# Designing a minibinder against RidA

The target is the enamine deaminase RidA from Amycolatopsis coloradensis.

Target sequence: MSLRHIDPEGLHPVPGVLSHAVVVPEAGLVYLSGQVAWNPAGELVGAGDHGRQAQQIVRNIDIALAAAGTDRSHVVKETIYIADYSPDVVQPIIDALRKGVTTPPPAQTIVGVATLYSPEFLLEIDIVATL

Starting binder: SNFDFSKLSEDQLVRLAMAFFNWQYSDDPAIEAAAKERLAALRAELGVGEDDSLALTVLFYDDDGALVDADADNYRLKVTYRPPQ

Backbone model:
């Protein structure tokens, strides 16, 4: 089985540390690294704002899935890690993930965490999708 | 994801992709709402069904070929889409 490791054009690379997407061709699946609200230059978008961070994360997810040859209608699992959790931030996150998707929602985990890689990240979402 | 975006002219694709981008990712509610209305009109004009996935990715490049954010003044676009199945 020959895995395809993808660092898409349009995402901030972290060379030697992670691949943004790993395609498992014989399984017909792609696994994304957890996405945070970085723009291509590695700058945070949406400081203090879960909903704005969600919008940037969904853009990053879409870039990674497109590079793998798929899209958000093919997501089978999403895991949502939320720092500074409150119930009020959940719906904007879900709205961003579902905008433009007409298929049934994927399997989902949502969990509050004390912190992410650094305190400025309020949200991280990882994705598994079919090709 | 059944729509064959390769049938669109470059201008049609760019208009569709930018409406989708602004609807999906804008943090300005007025831009988002206007883009949603424009996107609905473009789907009707171009024959993109309500259930067709808009798997369109837009990247922005400056004159030197560097990636920029969507709020830059002038740049060229790269639109990527999934081929039809």
């Amino acid at each position: 089985m020959s895995l395809r490791h993808i660092d898409p054009e349009g995402l901030h690379p972290v060379p030697g540390v992670l691949s943004h997407a790993v395609v498992v061709p014989e399984a017909g699946l792609v696994y994304l690294s957890g996405q945070v609200a970085w723009n291509p230059a590695g700058e945070l978008v949406g400081a203090g704002d879960h909903g704005r961070q969600a919008q940037q994360i969904v853009r990053n997810i879409d870039i990674a899935l497109a590079a793998a040859g798929t899209d958000r209608s093919h997501v089978v699992k999403e895991t949502i890690y939320i720092a500074d959790y409150s119930p009020d931030v959940v719906q904007p996150i879900i709205d961003a993930l579902r905008k433009g998707v007409t298929t049934p929602p994927p399997a989902q985990t949502i969990v509050g965490v004390a912190t992410l890689y650094s305190p400025e990240f309020l949200l991280e979402i990882d994705i598994v999708a079919t090709l | 994801s059944n729509f064959d975006f390769s049938k669109l002219s470059e201008d049609q694709l760019v208009r569709l992709a930018m409406a989708f981008f602004n609807w999906q990712y804008s943090d300005d509610p007025a831009i988002e709402a206007a883009a949603k209305e424009r996107l609905a009109a473009l789907r009707a004009e171009l024959g993109v069904g309500e259930d067709d996935s808009l798997a369109l990715t837009v990247l922005f490049y400056d004159d030197d070929g560097a990636l920029v954010d969507a709020d830059a003044d002038n740049y060229r676009l790269k639109v990527t889409y999934r081929p039809p199945q």

Nothing here has been tested at the bench: all structures and effects on binding are a model's predictions.

## The first helix and its neighbours

Problem: The binder's Tyr25, in its first helix, lies against target Val58 and Arg59 and hydrogen-bonds to Asp62. Binder loop residue Ala55 touches target Asp71. What follows from Tyr25 to Thr with Ala55 to His?

Solution: The variant is predicted to bind far worse than the start, and the model cannot place it reliably. Threonine probably lacks tyrosine's reach, though a bulky histidine could also be responsible.

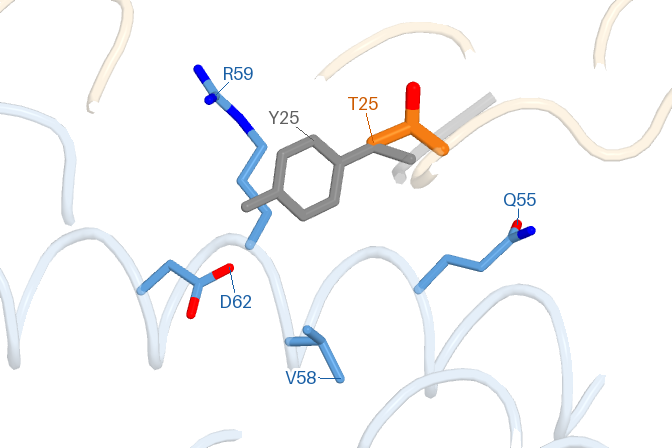
Tyr25 to Thr laid onto the earlier pose, with the old side chain gray, the new one orange, and target Gln55, Val58, Arg59 and Asp62 blue. These views use one predicted model apiece and draw its polar contacts as dashes; the discussion ignores those that don't recur across predictions.

Problem: In the same helix, Trp23 rests on target Lys99 and Gly100 and makes a backbone hydrogen bond to Lys99. How does Trp23 to Thr fare?

Solution: It is expected to reduce affinity sharply, and no dependable complex emerges. A small, branched side chain probably cannot cover the target loop as the broad indole ring does.

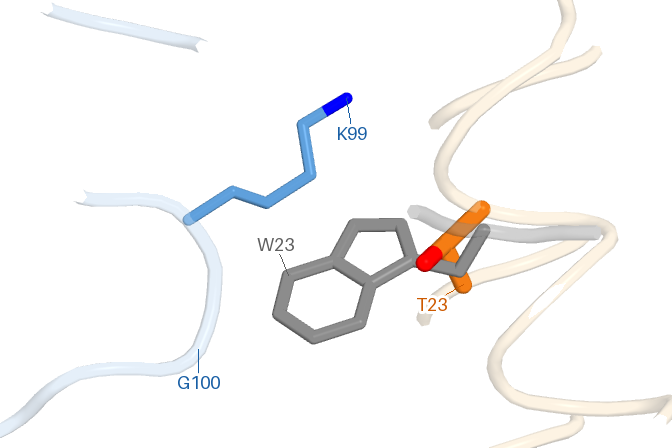
Trp23 to Thr laid onto the earlier pose, beside target Lys99 and Gly100.

Problem: Binder Phe21 leans on target Arg59. Its helix neighbour Gln24 hydrogen-bonds to target Arg72 and the backbone of Lys99, while binder loop residue Glu50 has no lasting contact. What about Phe21 to Asp, Gln24 to His and Glu50 to Asp?

Solution: This variant underperforms in silico. Yet Asp21 forms a salt bridge with Arg59, His24 keeps the glutamine's contacts, Asp50 touches target Thr102, and binder Leu54 reaches target Asp71, Gly100 and Val101. These contacts do not explain the decline.

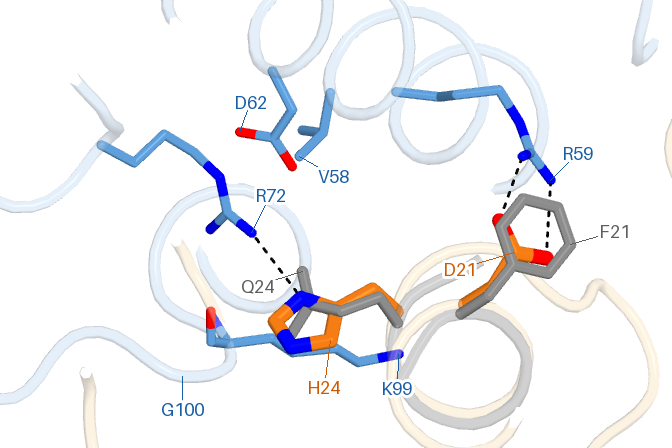
Gln24 to His and Phe21 to Asp, with target Arg59, Arg72 and Lys99.

Problem: In the binder's loops, Ser26 makes a backbone hydrogen bond to target Gln55, and Asp51 has no regular partner. Leu59, in its first strand, contacts target Glu9, Gly10 and Ile63. What do Ser26 to Leu, Asp51 to Asn and Leu59 to Phe do?

Solution: Predicted binding is much worse, and the binder's position becomes uncertain. Larger side chains at 26 or 59 may crowd the interface, but their effects cannot be separated.

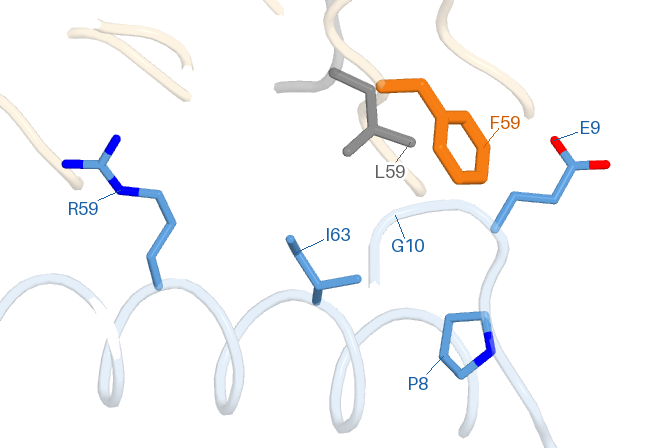
Leu59 to Phe, with target Glu9, Gly10 and Ile63.

## The first strand and the region after the first helix

Problem: Thr57, in the binder's first strand, sits against target Ile63. What is the effect of Thr57 to Val?

Solution: The replacement is expected to enhance affinity, and this variant becomes the running best. Val57 still meets Ile63. Valine has threonine's shape with a methyl in place of the hydroxyl, which likely suits a hydrophobic neighbour better.

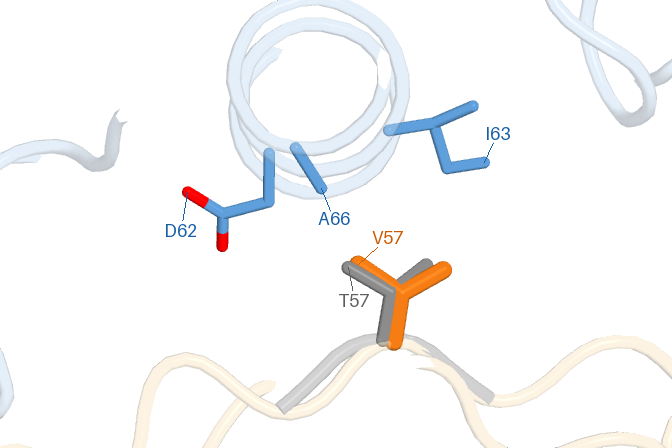
Thr57 to Val, with target Asp62, Ile63 and Ala66.

Problem: Binder loop residue Asp27 forms a salt bridge with target Arg52. Binder Leu59 now touches target Glu9 and Gly10, and Leu67, in a binder loop, touches target Gly10 and Pro40. How do Asp27 to Leu, Leu59 to Met and Leu67 to Lys compare?

Solution: Together they underperform the running best by a wide margin in silico. Leu27 lies against Arg52 and Gln55 and makes a backbone hydrogen bond to Arg52, but cannot pair with its charge. Met59 meets Glu9 and Ile63, while Lys67 leaves Pro40 and lies by Glu9 and Gly10. The lost salt bridge is one plausible cause.

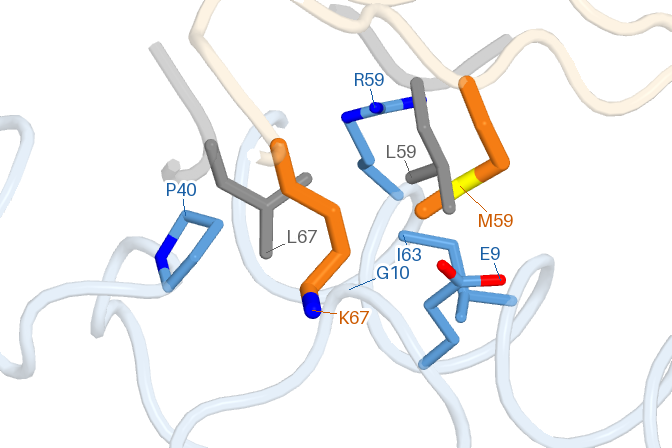
Leu59 to Met and Leu67 to Lys, with target Glu9, Gly10, Pro40 and Ile63.

Problem: Binder Asp27 both touches target Arg52 and pairs with its charge. What does Asp27 to Gly do alone?

Solution: A large reduction in affinity is expected, with no trustworthy binding arrangement. Glycine removes the carboxylate and may loosen the loop. Since the leucine variant also lacks this charge, the salt bridge probably matters.

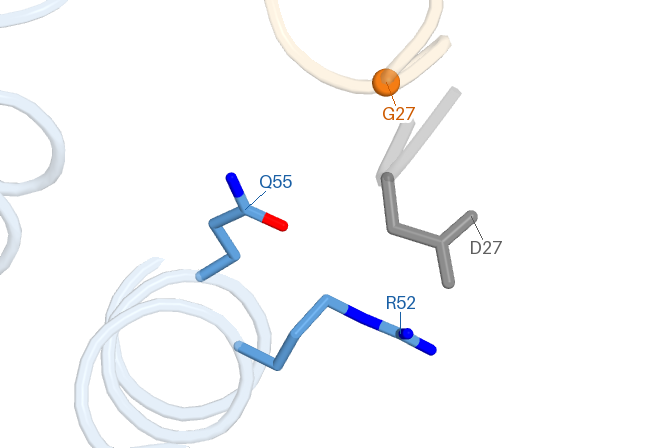
Asp27 to Gly, with target Arg52 and Gln55.

Problem: Glu32, in the binder's second helix, makes a salt bridge with target Lys99. What comes of Glu32 to Gln?

Solution: The variant is predicted to bind far worse, and the model settles on no clear placement. Glutamine is nearly the same size but neutral, which suggests that Lys99 needs a negative partner.

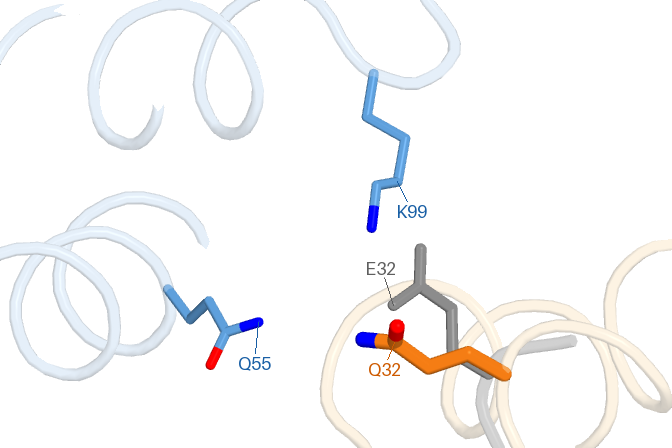
Glu32 to Gln laid onto the earlier pose, with target Gln55 and Lys99.

## The tail, strands and connecting loops

Problem: Arg82, in the binder's tail, touches target Gly69, hydrogen-bonds to its backbone and forms a salt bridge with Asp71. How does Arg82 to Pro fare?

Solution: Predicted affinity is essentially unchanged, so the running best keeps arginine. Pro82 makes no persistent contact. The arginine's interactions apparently add little overall, perhaps because water competes for them.

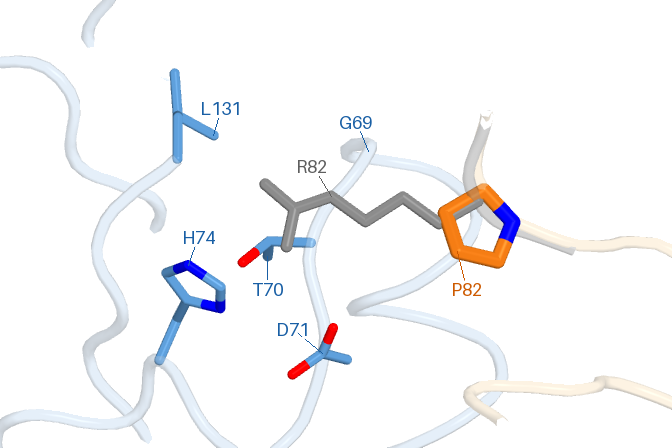
Arg82 to Pro, with target Gly69, Asp71 and His74.

Problem: On the binder's first strand, Leu59 contacts target Glu9 and Gly10, and Tyr61 lies against Glu9 and hydrogen-bonds to it. What follows from Leu59 to Tyr with Tyr61 to Lys?

Solution: The variant underperforms badly in silico and cannot be positioned with confidence. Lysine could in principle pair with Glu9, but losing the ring at 61, or adding one at 59, may spoil the fit.

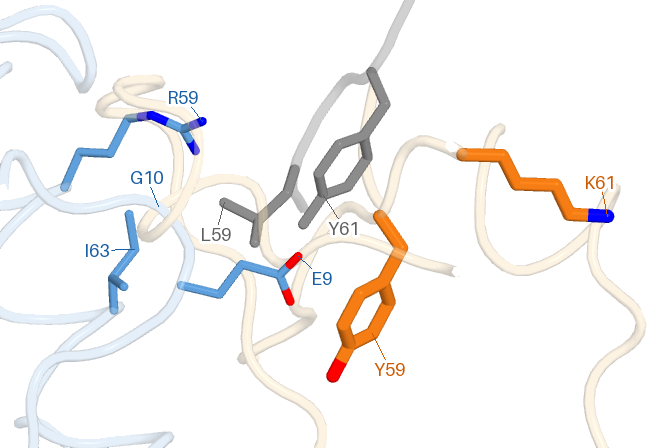
Leu59 to Tyr and Tyr61 to Lys laid onto the earlier pose, with target Glu9, Gly10 and Ile63.

Problem: Binder Asp27 pairs with target Arg52, binder loop residue Ser53 grazes target Asp71, and binder Tyr61 holds target Glu9. What about Asp27 to Glu, Ser53 to Arg and Tyr61 to His?

Solution: These are expected to reduce affinity greatly. Glu27 keeps its salt bridge, and Arg53 gains one with Asp71 plus a hydrogen bond to target Ser73. His61 still bonds to Glu9 but no longer lies against it. Binder Gln24 and Ser26 lose their hydrogen bonds to target Arg72 and Gln55, respectively, so the longer side chains may be nudging the first helix out of place.

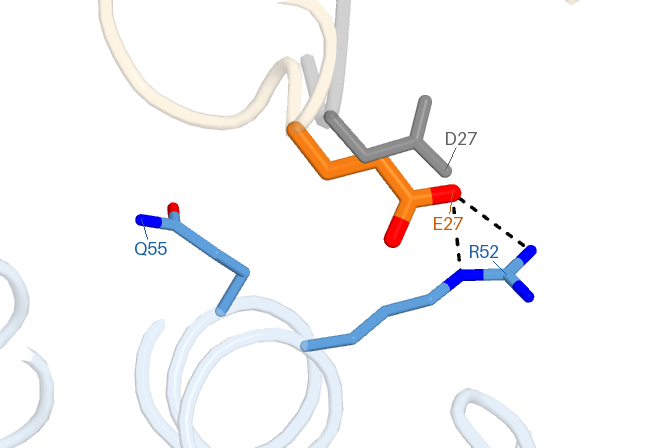
Asp27 to Glu, with target Arg52 and Gln55.

Problem: Binder Ser53 only brushes target Asp71, while binder Leu67 rests on target Gly10 and Pro40. What do Ser53 to Asn and Leu67 to Val do?

Solution: The variant outperforms the running best in silico and takes its place. Asn53 hydrogen-bonds to target Asp71 and Ser73, and Val67 adds Glu9 to the leucine's partners. Binder Val57, Asp69 and Arg82 gain contact with target Asp62, Asn39 and His74, respectively, while binder Leu59 leaves Gly10 and Lys78 loses its salt bridge with Glu9. The new hydrogen bonds, a closer fit around valine, or both may account for the gain.

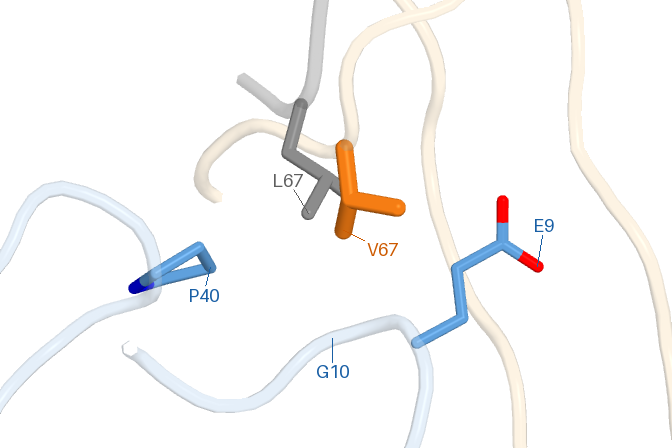
Leu67 to Val, with target Glu9, Gly10 and Pro40.

## The first helix and the rim of the interface

Problem: Binder Gln24 lies against target Lys99 and hydrogen-bonds to its backbone and to Arg72. What is the effect of Gln24 to Glu?

Solution: The variant is predicted to bind much worse, with no convincing pose. An acid might seem suited to these basic neighbours, but glutamate cannot donate a hydrogen bond to a backbone carbonyl. Glutamine can, as can the histidine that kept these contacts earlier, so a donor is probably needed.

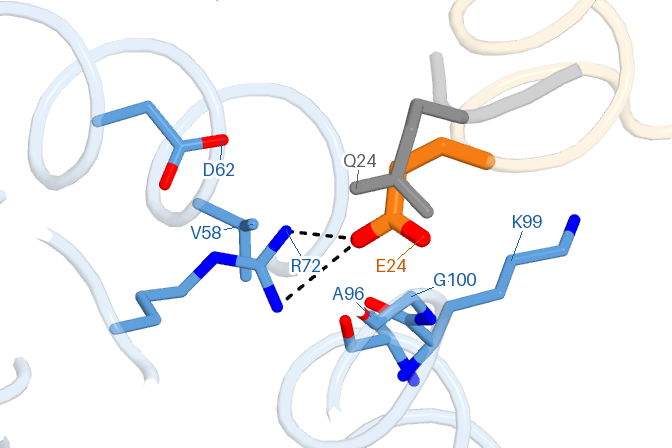
Gln24 to Glu, with target Asp62, Arg72 and Lys99.

Problem: Binder loop residue Asp69 hydrogen-bonds to target Asn39 and sits near the like charge of Glu43. Thr80, in the binder's second strand, skims target Ala66. How do Asp69 to Arg and Thr80 to Tyr fare?

Solution: The pair is expected to reduce affinity severely, and the modelled complex is unreliable. Arginine could relieve the repulsion, but it might disrupt the Asn39 contact, and either new side chain may be too large.

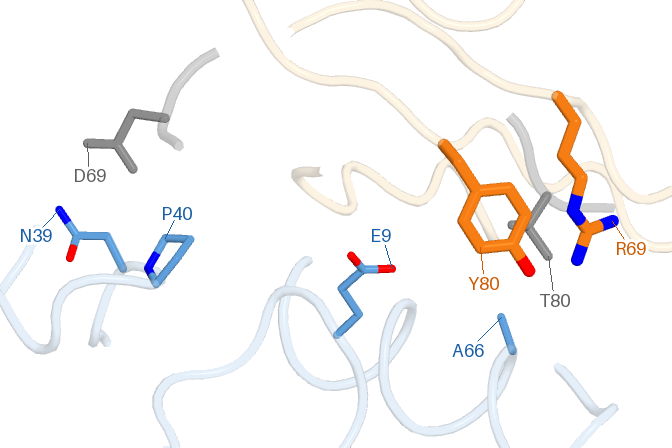
Asp69 to Arg and Thr80 to Tyr laid onto the earlier pose, with target Asn39, Pro40 and Ala66.

Problem: Phe20, in the binder's first helix, and its loop residues Val48 and Ala70 have no regular contact with the target. What comes of Phe20 to Tyr, Val48 to Ile and Ala70 to Ser?

Solution: Predicted to bind better, this variant becomes the running best. Tyr20 just grazes target Arg72, Ile48 and Ser70 still have no lasting partner, and binder Arg82 loses some contact with target His74. The contacts do not explain the gain, which might arise within the binder's own fold.

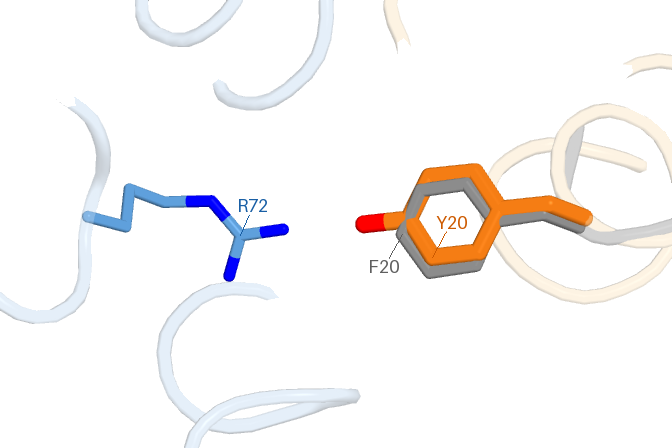
Phe20 to Tyr, with target Arg72.

Problem: Binder Trp23 still covers target Lys99 and Gly100, with its backbone hydrogen bond to Lys99. What about Trp23 to Met?

Solution: It underperforms heavily in silico. Met23 makes only a glancing contact with Lys99, and the hydrogen bond and Gly100 contact are gone. Taken with the threonine result, this suggests that the site needs a broad, flat side chain.

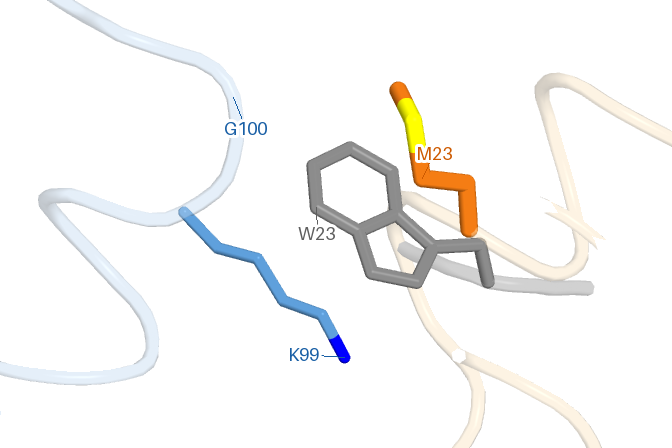
Trp23 to Met, with target Lys99 and Gly100.

Problem: Binder Arg82 now lies along target Thr70 and Asp71, pairs with Asp71, and hydrogen-bonds to His74 and the Gly69 backbone. What does Arg82 to Glu do?

Solution: A steep reduction in affinity is expected. Glu82 only brushes target Ala66, although binder Lys78 regains its salt bridge with target Glu9 and binder Pro83 meets Gly69. Proline was tolerated in an earlier design, so repulsion from Asp71 is a likelier cause than the lost contacts alone.

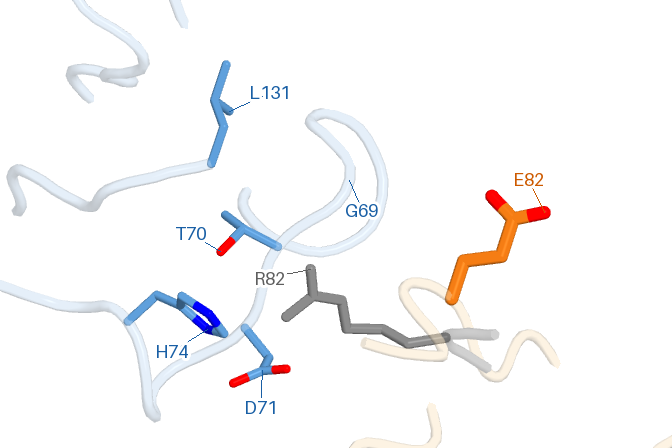
Arg82 to Glu, with target Gly69, Thr70, Asp71 and His74.

Problem: Binder Phe21 leans on target Arg59, binder Asp51 has no steady partner, and binder Thr80 skims target Ala66. What follows from Phe21 to His, Asp51 to Glu and Thr80 to Met?

Solution: The variant performs about equally in silico, and the running best stands. His21 stays against Arg59, Glu51 remains unengaged, and Met80 settles onto Ala66. Binder Lys78 pairs with target Glu9, while Arg82 trades its Asp71 salt bridge for closer contact with His74 and a hydrogen bond to the backbone of target Leu131. These changes may be minor, or may cancel.

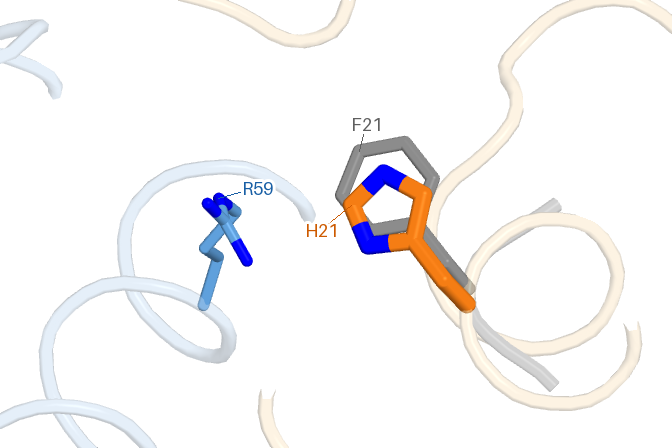
Phe21 to His, with target Arg59.

## The whole interface

The best design overall carries Phe20 to Tyr, Val48 to Ile, Ser53 to Asn, Thr57 to Val, Leu67 to Val and Ala70 to Ser. It is predicted to bind far better than the start, with a confidently modelled interface.

Final binder: SNFDFSKLSEDQLVRLAMAYFNWQYSDDPAIEAAAKERLAALRAELGIGEDDNLALVVLFYDDDGAVVDSDADNYRLKVTYRPPQ

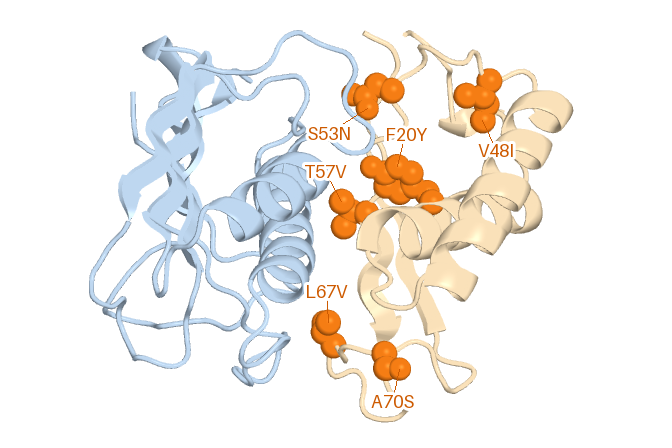
The final complex, with the target pale blue, the binder pale orange, and side chains that differ from the start as orange spheres.

The predictions favor a binder that keeps Trp23 over target Lys99 and Gly100, a neutral hydrogen-bond donor like Gln24 at the Lys99 backbone, and the acids Asp27 and Glu32 opposite target Arg52 and Lys99. They also favor a small hydrophobic residue, Val57, against target Ile63.

Other preferences rest on combined replacements and are less certain. These are binder Tyr25 across target Val58, Arg59 and Asp62, binder Leu59 and Tyr61 beside target Glu9, a compact polar Asn53 at target Asp71 and Ser73, and binder Val67 near target Pro40. Tyr20, Ile48 and Ser70 are favored only as a group.

On the binder, the predictions argue against shrinking Trp23, removing the charge at 27 or 32, or placing glutamate at 24 or 82. They also suggest caution with aromatic rings at 59, and show that a new salt bridge need not improve a design.